# Reading a minibinder interface on a GTP cyclohydrolase 1 type 2 homolog

The surface this binder covers has two main parts: a short strand running into an acidic loop, and a neighboring helix that mixes hydrophobic side chains with polar ones. It belongs to a GTP cyclohydrolase 1 type 2 homolog from Tissierellia, and the sequence may represent just one domain of that protein.

Target: MNISDLMKKLEEFYPLNTQMSWDNSGLQIGDLNSDVKKVHICLDIEEFQINRAIEYGCNTIITHHPLFMSGIKSIEKSGFYYKVIKKALDYKITILSYHTPFDTSVFGMKNFFLSEYAIGEIKNLAVEEGQNFGIVFDVQDVKIKEIIGILSKNFSKYGYDNPSNYMTLYGEDEKVIKRIGYLGGSGASFIDYAILNDVDLYLTGDIKYHDAQHAYRNGLSILDLTHGMSEIHFVDIMAKKISDIGLQVSKDYFTFDKLNIDL

Starting design, a 74-residue helical minibinder: MKYDLSSNEEIGELVKELSELLEAGKEGEFSELFNETIEEGNKDEKGRLQHHEFVRQSLKYPLVKKKFKEYVQQ

Predicted structure:
Amino acid sequence: MNISDLMKKLEEFYPLNTQMSWDNSGLQIGDLNSDVKKVHICLDIEEFQINRAIEYGCNTIITHHPLFMSGIKSIEKSGFYYKVIKKALDYKITILSYHTPFDTSVFGMKNFFLSEYAIGEIKNLAVEEGQNFGIVFDVQDVKIKEIIGILSKNFSKYGYDNPSNYMTLYGEDEKVIKRIGYLGGSGASFIDYAILNDVDLYLTGDIKYHDAQHAYRNGLSILDLTHGMSEIHFVDIMAKKISDIGLQVSKDYFTFDKLNIDL
Amino acid sequence: MKYDLSSNEEIGELVKELSELLEAGKEGEFSELFNETIEEGNKDEKGRLQHHEFVRQSLKYPLVKKKFKEYVQQ
């Protein structure tokens, strides 16, 4: 099958027309008529990801975050864009990104493993541009520290050394909670949606000082997972989809969160 | 739409009107204004509603909060 055929199959799960008005999901670089040999899955595109894709015999890369999010003003030889674009073109690598269509799909980022503990219906956290972001669900009464333990065990499979060291709790770890909200990525702007839904503990990434203060003043506890950790299951979910289509796949769990571990 | 949806102050006035309509039992007028706000806010970035301010203001008014929660959870 070619890239166009692959994108048609992924459309059933991650329709590109559901992307946010500011997003750039879809083809980033490459040839729609190129035959797909093997697919490399990672969160972000970097030159070393292209090197790994080449090493593994991949001619296609799928990322969560687009290579091109804002316009490029120049492509200078020593810069990031020159290096990535030139190597992708030289090695005939196609790069696809499934960003906000993946975030809003029930077959995507919303498949956060902690929802397996849900009692009753899993509901949406937010509605933006007619699309449903995040999840809200009830659990059996539990202390936040137990949730952190469960998360730490799960995230170990993604190569996080001692995953709880990456997390920041804005709240009390002995607090008993019943309702969990989750949004992968930068979820500070959705704190008021968590409050609206009477969430006890909100899991997301990229929480700043005043975001945490606002939540605290409204009785909302926040567990900041980091941006990368909160989205890393993209790699497994997308790889499973590609494998189910009958294509060979490689995975890489690199996130920029992992660069900030020795303070 | 009579409110500038990019203005936090005008969103505050909009949400106050939504609350007054519900307190007065004017459910039809509430629904009309609320749906107009959502539809206008779902347009491209030029017409984009300051959703965070709309949600934040809605939290101040119990009746509006309830209606907004129903909208999000549908």

On the target, the strand and loop span K123 to G130, while the helix presents D192, Y193, I195, L196 and N197, with D198 just beyond. Every structure here is predicted, and every binding outcome is computed from those structures rather than measured.

Each variant is built on the current lead, the best design so far, and compared with it. Mutations are always in the binder.

## 1. L59M and Y71M

For predicted binding, L59M with Y71M is very harmful. In the lead, binder L59 on helix 3 rests against the target's D192, I195 and L196, and Y71 on helix 4 covers target V127. The variant has no reliable modelled placement, so its new contacts are unknown. Methionine is hydrophobic too, but it is flexible and may replace a branched leucine or a flat ring poorly. Either mutation could be responsible.

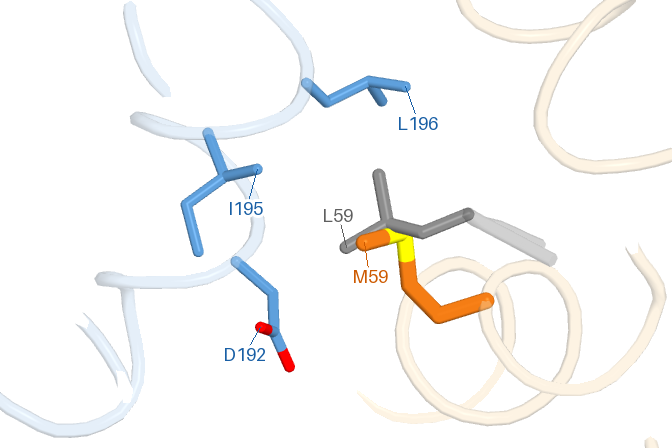
L59M beside target D192, I195 and L196, with the old side chain in gray, the new one in orange and target residues in blue. Throughout, dashed lines are the polar contacts of just the one model drawn; the text follows the consensus of the predictions, so the two can differ.

## 2. H51Y, Y71D and V72H

H51Y, Y71D and V72H versus the current lead: a large predicted advantage to the lead. Binder H51 originally lies against target E128, Y71 against V127, and V72 against A126 and Y193. The variant cannot be placed with confidence. Plausibly, a charged aspartate and a bulkier, polar histidine are poor substitutes on a mostly nonpolar patch, though the larger ring at 51 may also contribute.

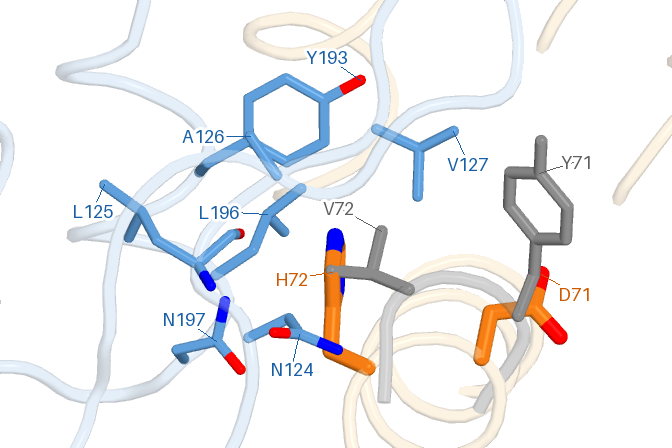
V72H and Y71D with the target strand from N124 to V127 and nearby Y193, L196 and N197.

## 3. E45I, L59Q and V72A

Honestly, the E45I, L59Q and V72A mutant looks like a big step backward in the predictions. Binder E45 only grazes target S21 and W22, so the other two mutations are likelier suspects. Glutamine puts a polar amide where L59 meets target I195 and L196, and alanine trims the side chain that reaches A126 and Y193. With no dependable model of the complex, this remains an inference.

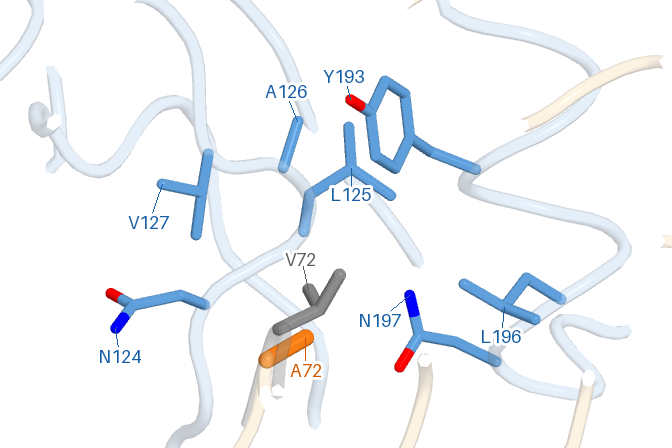
V72A, with the variant laid onto the earlier design's pose, near target A126, V127, Y193 and L196.

## 4. V55P and L59A

Against the target, the V55P and L59A form is predicted to perform far worse than the current lead. Binder V55 sits against target D192 and Y193, one helical turn from L59. Proline tends to disrupt a helix, and alanine gives up most of leucine's reach toward I195 and L196. Either could undermine helix 3's fit, but the variant's position is too uncertain to tell.

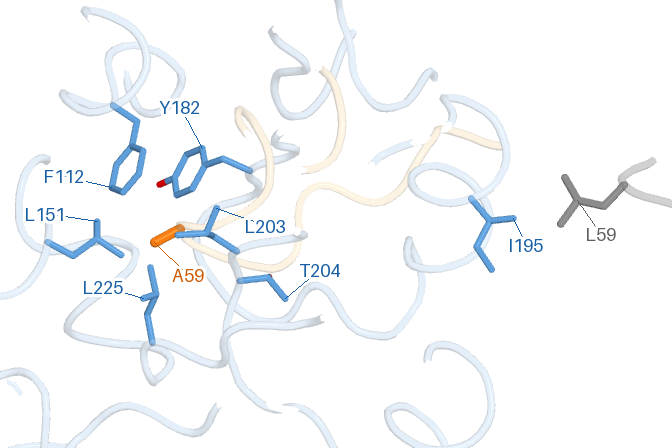
L59A, with the variant laid onto the earlier design's pose, shown with target residues including Y182, I195 and L203.

## 5. Y71E and V72K

For modelled binding, Y71E with V72K is strongly detrimental. Both mutations put a charge where the lead offers an uncharged side chain to target A126, V127 and Y193. Again, no trustworthy binding arrangement emerges. Charged groups are costly to pull out of water, which suggests that this part of helix 4 needs its hydrophobic character.

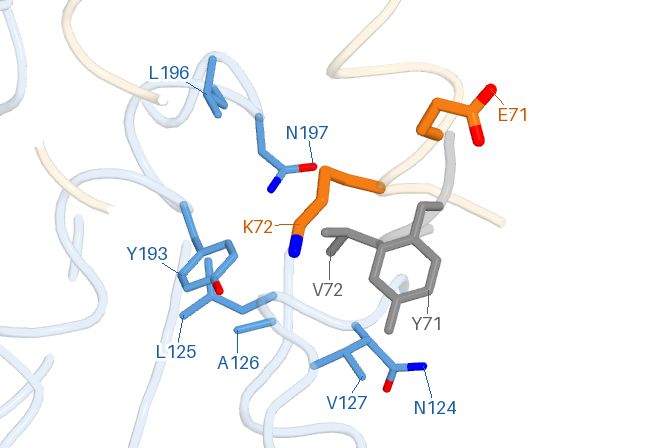
V72K and Y71E with target residues including A126, V127 and Y193.

## 6. N42H, R56Q and K69I

N42H, R56Q and K69I versus the current lead: the predicted advantage goes to the lead. Binder N42, on helix 2, hydrogen bonds to the backbone of target E129 and G130. R56 lies against D192, and K69 touches L196 while forming a salt bridge with D198.

The variant's placement is unresolved. Isoleucine avoids K69's closeness to the positive target residue R179, but it cannot pair with D198. Removing positive charge opposite acidic residues may be the cost, although N42H could matter too.

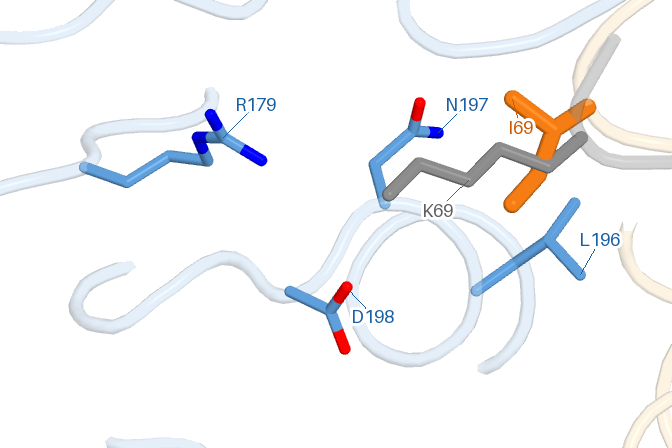
K69I near target R179, L196, N197 and D198.

## 7. N42D, D44S and E45S

Honestly, the N42D, D44S and E45S mutant looks like a wash for predicted binding. Binder D42 still touches target E129 and hydrogen bonds to its backbone, but the bond to G130 is gone. The two serines give up the faint contacts that D44 and E45 make around target S21. This edge appears fairly tolerant, and the starting design stays the lead.

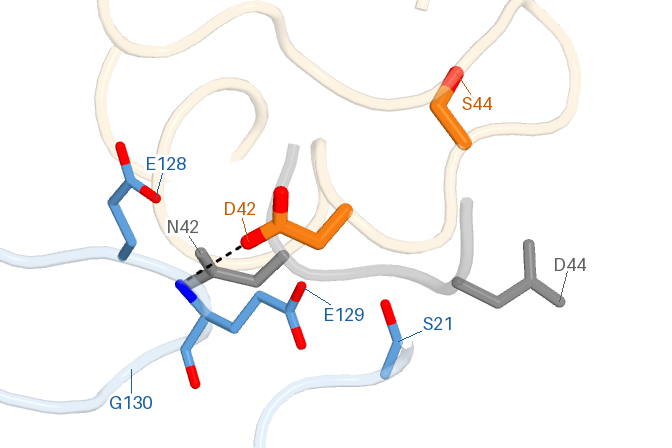
N42D and D44S with target S21, E128, E129 and G130.

## 8. R56L, F68Y and Q74D

Against the target, the R56L, F68Y and Q74D form is expected to perform worse than the current lead. In the lead, R56 meets target D192, F68 leans on L196, and the terminal Q74 just brushes N124. The variant yields no convincing complex. Leucine removes a positive charge beside an aspartate, and tyrosine adds a hydroxyl to a hydrophobic contact. Both are plausible costs, but neither is isolated.

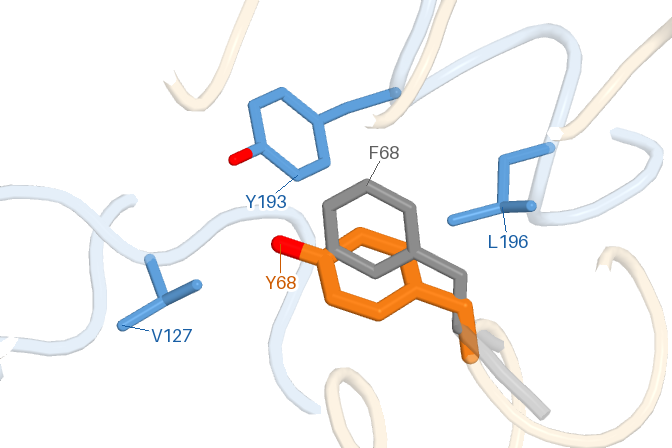
F68Y with target V127, Y193 and L196.

## 9. E45S and R56K

For predicted binding, E45S with R56K is inconsequential. Binder S45 makes a backbone hydrogen bond to target S21, which E45 only skims. K56 keeps its positive charge but has less contact with D192 than arginine does. Since both variants that neutralize position 56 fare worse, charge may matter more than exact shape here, though those carry other mutations too. The lead is unchanged.

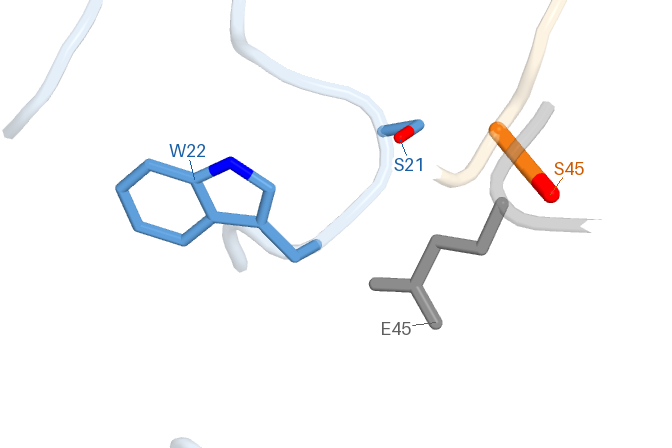
E45S beside target S21 and W22.

## 10. H51V, K69R and V72I

H51V, K69R and V72I versus the current lead: a large predicted advantage to the variant. Binder I72 keeps valine's contacts with target A126 and Y193 and extends to N124 and V127. One extra carbon seems to fill the space between strand and helix more fully.

R69 retains the D198 salt bridge and the L196 contact, adds a hydrogen bond to the L196 backbone, and no longer shows the close approach to R179. V51 leaves target E128 and only brushes Y193. Elsewhere, binder R56 gains a salt bridge with D192 and contact with H214, while Q73 loses its hydrogen bond to N197.

The credit cannot be divided among the mutations, and all three carry forward in the new lead.

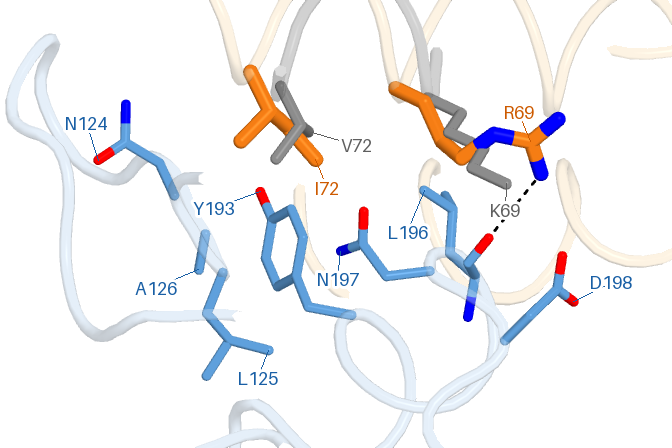
V72I and K69R with target residues including N124, A126, Y193, L196 and D198.

## 11. N42L, I72N and Q73E

Honestly, the N42L, I72N and Q73E mutant looks like a major setback in the predictions. Binder N72 hydrogen bonds to target N197 but abandons isoleucine's contacts across the strand and Y193. E73 gains a salt bridge with K123 while losing Q73's hold on N124. L42 trades contact with E129 for V127 and a backbone hydrogen bond with G130.

Binder H52 and F68 pick up contacts, but the salt bridges from R48 to target E128 and from R56 to D192 disappear. The new interactions apparently cannot make up for those losses and the missing hydrophobic side chain at 72.

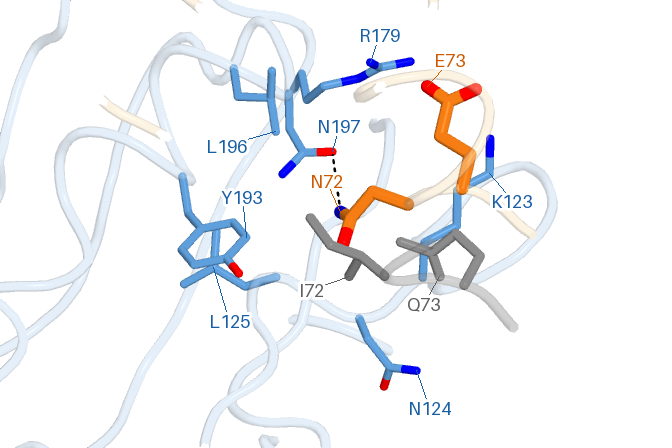
I72N and Q73E with target residues including K123, N124, Y193 and N197.

## 12. N42Q and L49K

Against the target, the N42Q and L49K form is predicted to perform better than the current lead. In that lead, binder N42 simply rests against target E129. Glutamine, one carbon longer, hydrogen bonds to the backbone of V127, E129 and G130 and lies along V127 to E129. Its neutral amide can both donate and accept hydrogen bonds, which suits an exposed backbone.

Binder E45 also gains backbone hydrogen bonds to target S21 and E129, plus contact with W22. Position 49 makes no lasting target contact before or after, so N42Q is the likelier cause, though it is never tested alone. Both mutations carry forward.

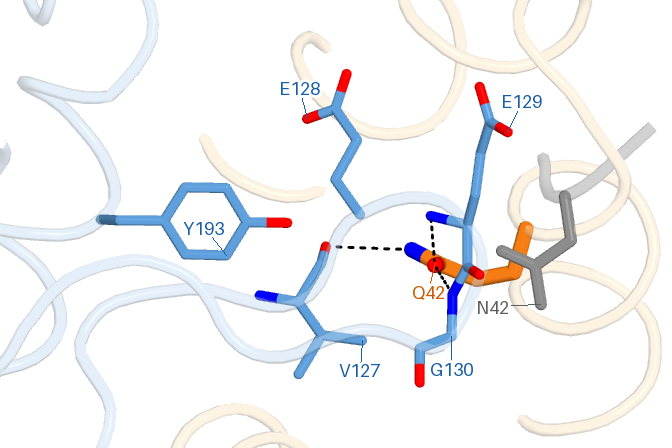
N42Q with target V127, E128, E129, G130 and Y193.

## 13. R48K, H52K and Q73N

For expected binding, R48K, H52K and Q73N together are very damaging. In the lead, binder R48 forms a salt bridge with target E128 and a hydrogen bond to S189. H52 also hydrogen bonds to E128 and sits against S189 and F190.

K48 pairs with E129 instead, and K52 makes only glancing contacts. N73 keeps the hydrogen bond to the N124 backbone but fits less closely against that residue. Binder Q42 also loses its grip on V127 and E128. Preserving the charge at 48 does not preserve this network, and its disruption may explain the drop.

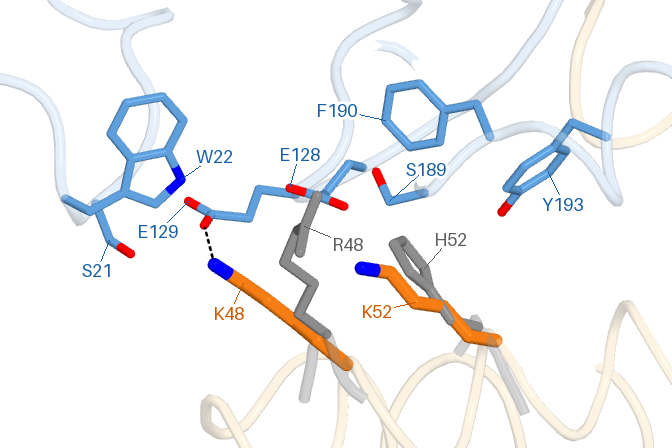
R48K and H52K with target residues including E128, E129, S189 and F190.

## 14. E20S, F30Y and H52K

E20S, F30Y and H52K versus the current lead: the lead has a wide predicted advantage. Binder positions 20 and 30 stay off the interface. This time K52 forms a salt bridge with target E128, hydrogen bonds to S189 and keeps contact with F190, so its own contacts do not explain the result.

Nearby, binder R48 picks up target E129 and S21, and Q42 again lets go of V127 and E128. Lysine may be disturbing its neighbors, though E20S or F30Y could also affect the binder's fold.

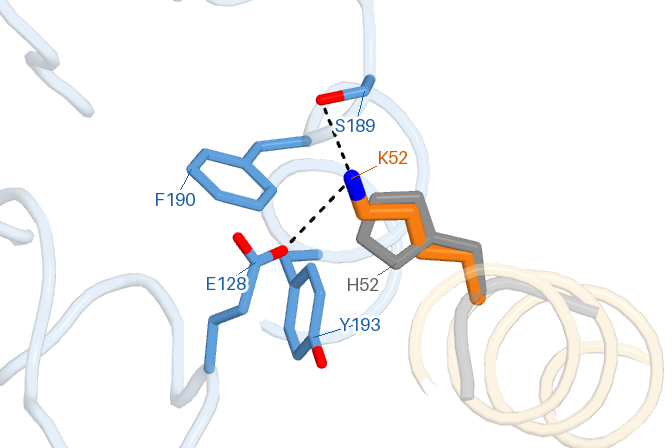
H52K with target E128, S189, F190 and Y193.

## 15. T37L and R48K

Honestly, the T37L and R48K mutant looks like a step backward for predicted binding. Neither residue at binder position 37 engages the target consistently. K48 still touches target E128, but its salt bridge shifts to E129 and its hydrogen bond to S189 is lost.

Binder H52 gains a bond to the S189 backbone, while E45 ends up near the like-charged E129 and Q42 once more loses V127 and E128. Arginine's broad guanidinium group may link E128 and S189 in a way lysine cannot, although an effect of T37L is not excluded.

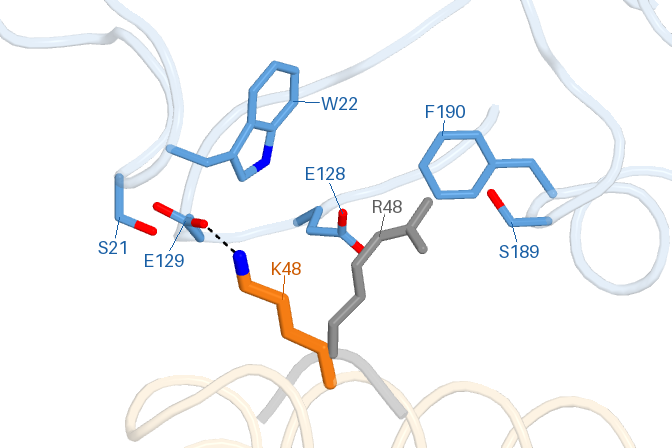
R48K with target S21, W22, E128, E129, S189 and F190.

## What this target wants from a binder

The best design overall is variant 12, which carries N42Q, L49K, H51V, K69R and V72I. Its interface is modelled with confidence, and it is predicted to bind far better than the starting design.

Final sequence: MKYDLSSNEEIGELVKELSELLEAGKEGEFSELFNETIEEGQKDEKGRKQVHEFVRQSLKYPLVKKKFREYIQQ

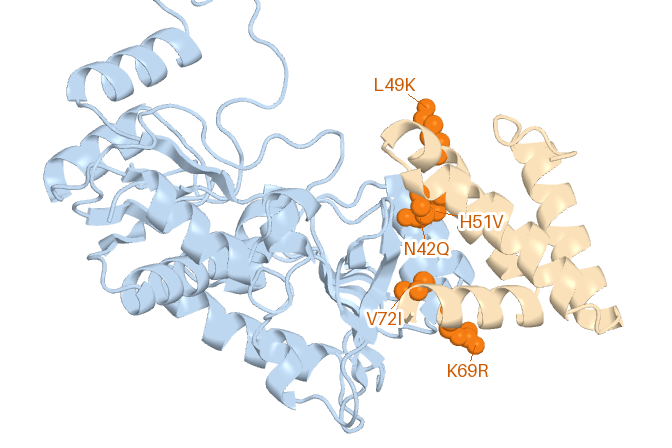
The whole final complex, with the target in pale blue, the binder in pale orange and side chains that differ from the start as orange spheres.

The predictions favor a hydrophobic center. Binder V55, L59 and F68 cover the target helix around Y193, I195 and L196, Y71 covers V127, and isoleucine at 72 spans the gap between the strand and Y193.

Around that center, they favor positive side chains facing the target's acids: binder R56 at D192, K65 and R69 at D198, and R48 at E128. Binder H52 also engages E128, while glutamines at 42 and 73 hydrogen bond to the target backbone at either end of the strand. Binder positions 44 and 45 appear more forgiving, at least in the starting design.

Because every variant combines mutations, the warnings are tentative. The predictions argue against charged or small residues at 71 and 72, polar ones at 72, replacing L59, proline in helix 3, and removing positive charge at 56 or 69. They also disfavor lysine at 48 or 52, where a new salt bridge can come with the loss of Q42's contacts along the target strand.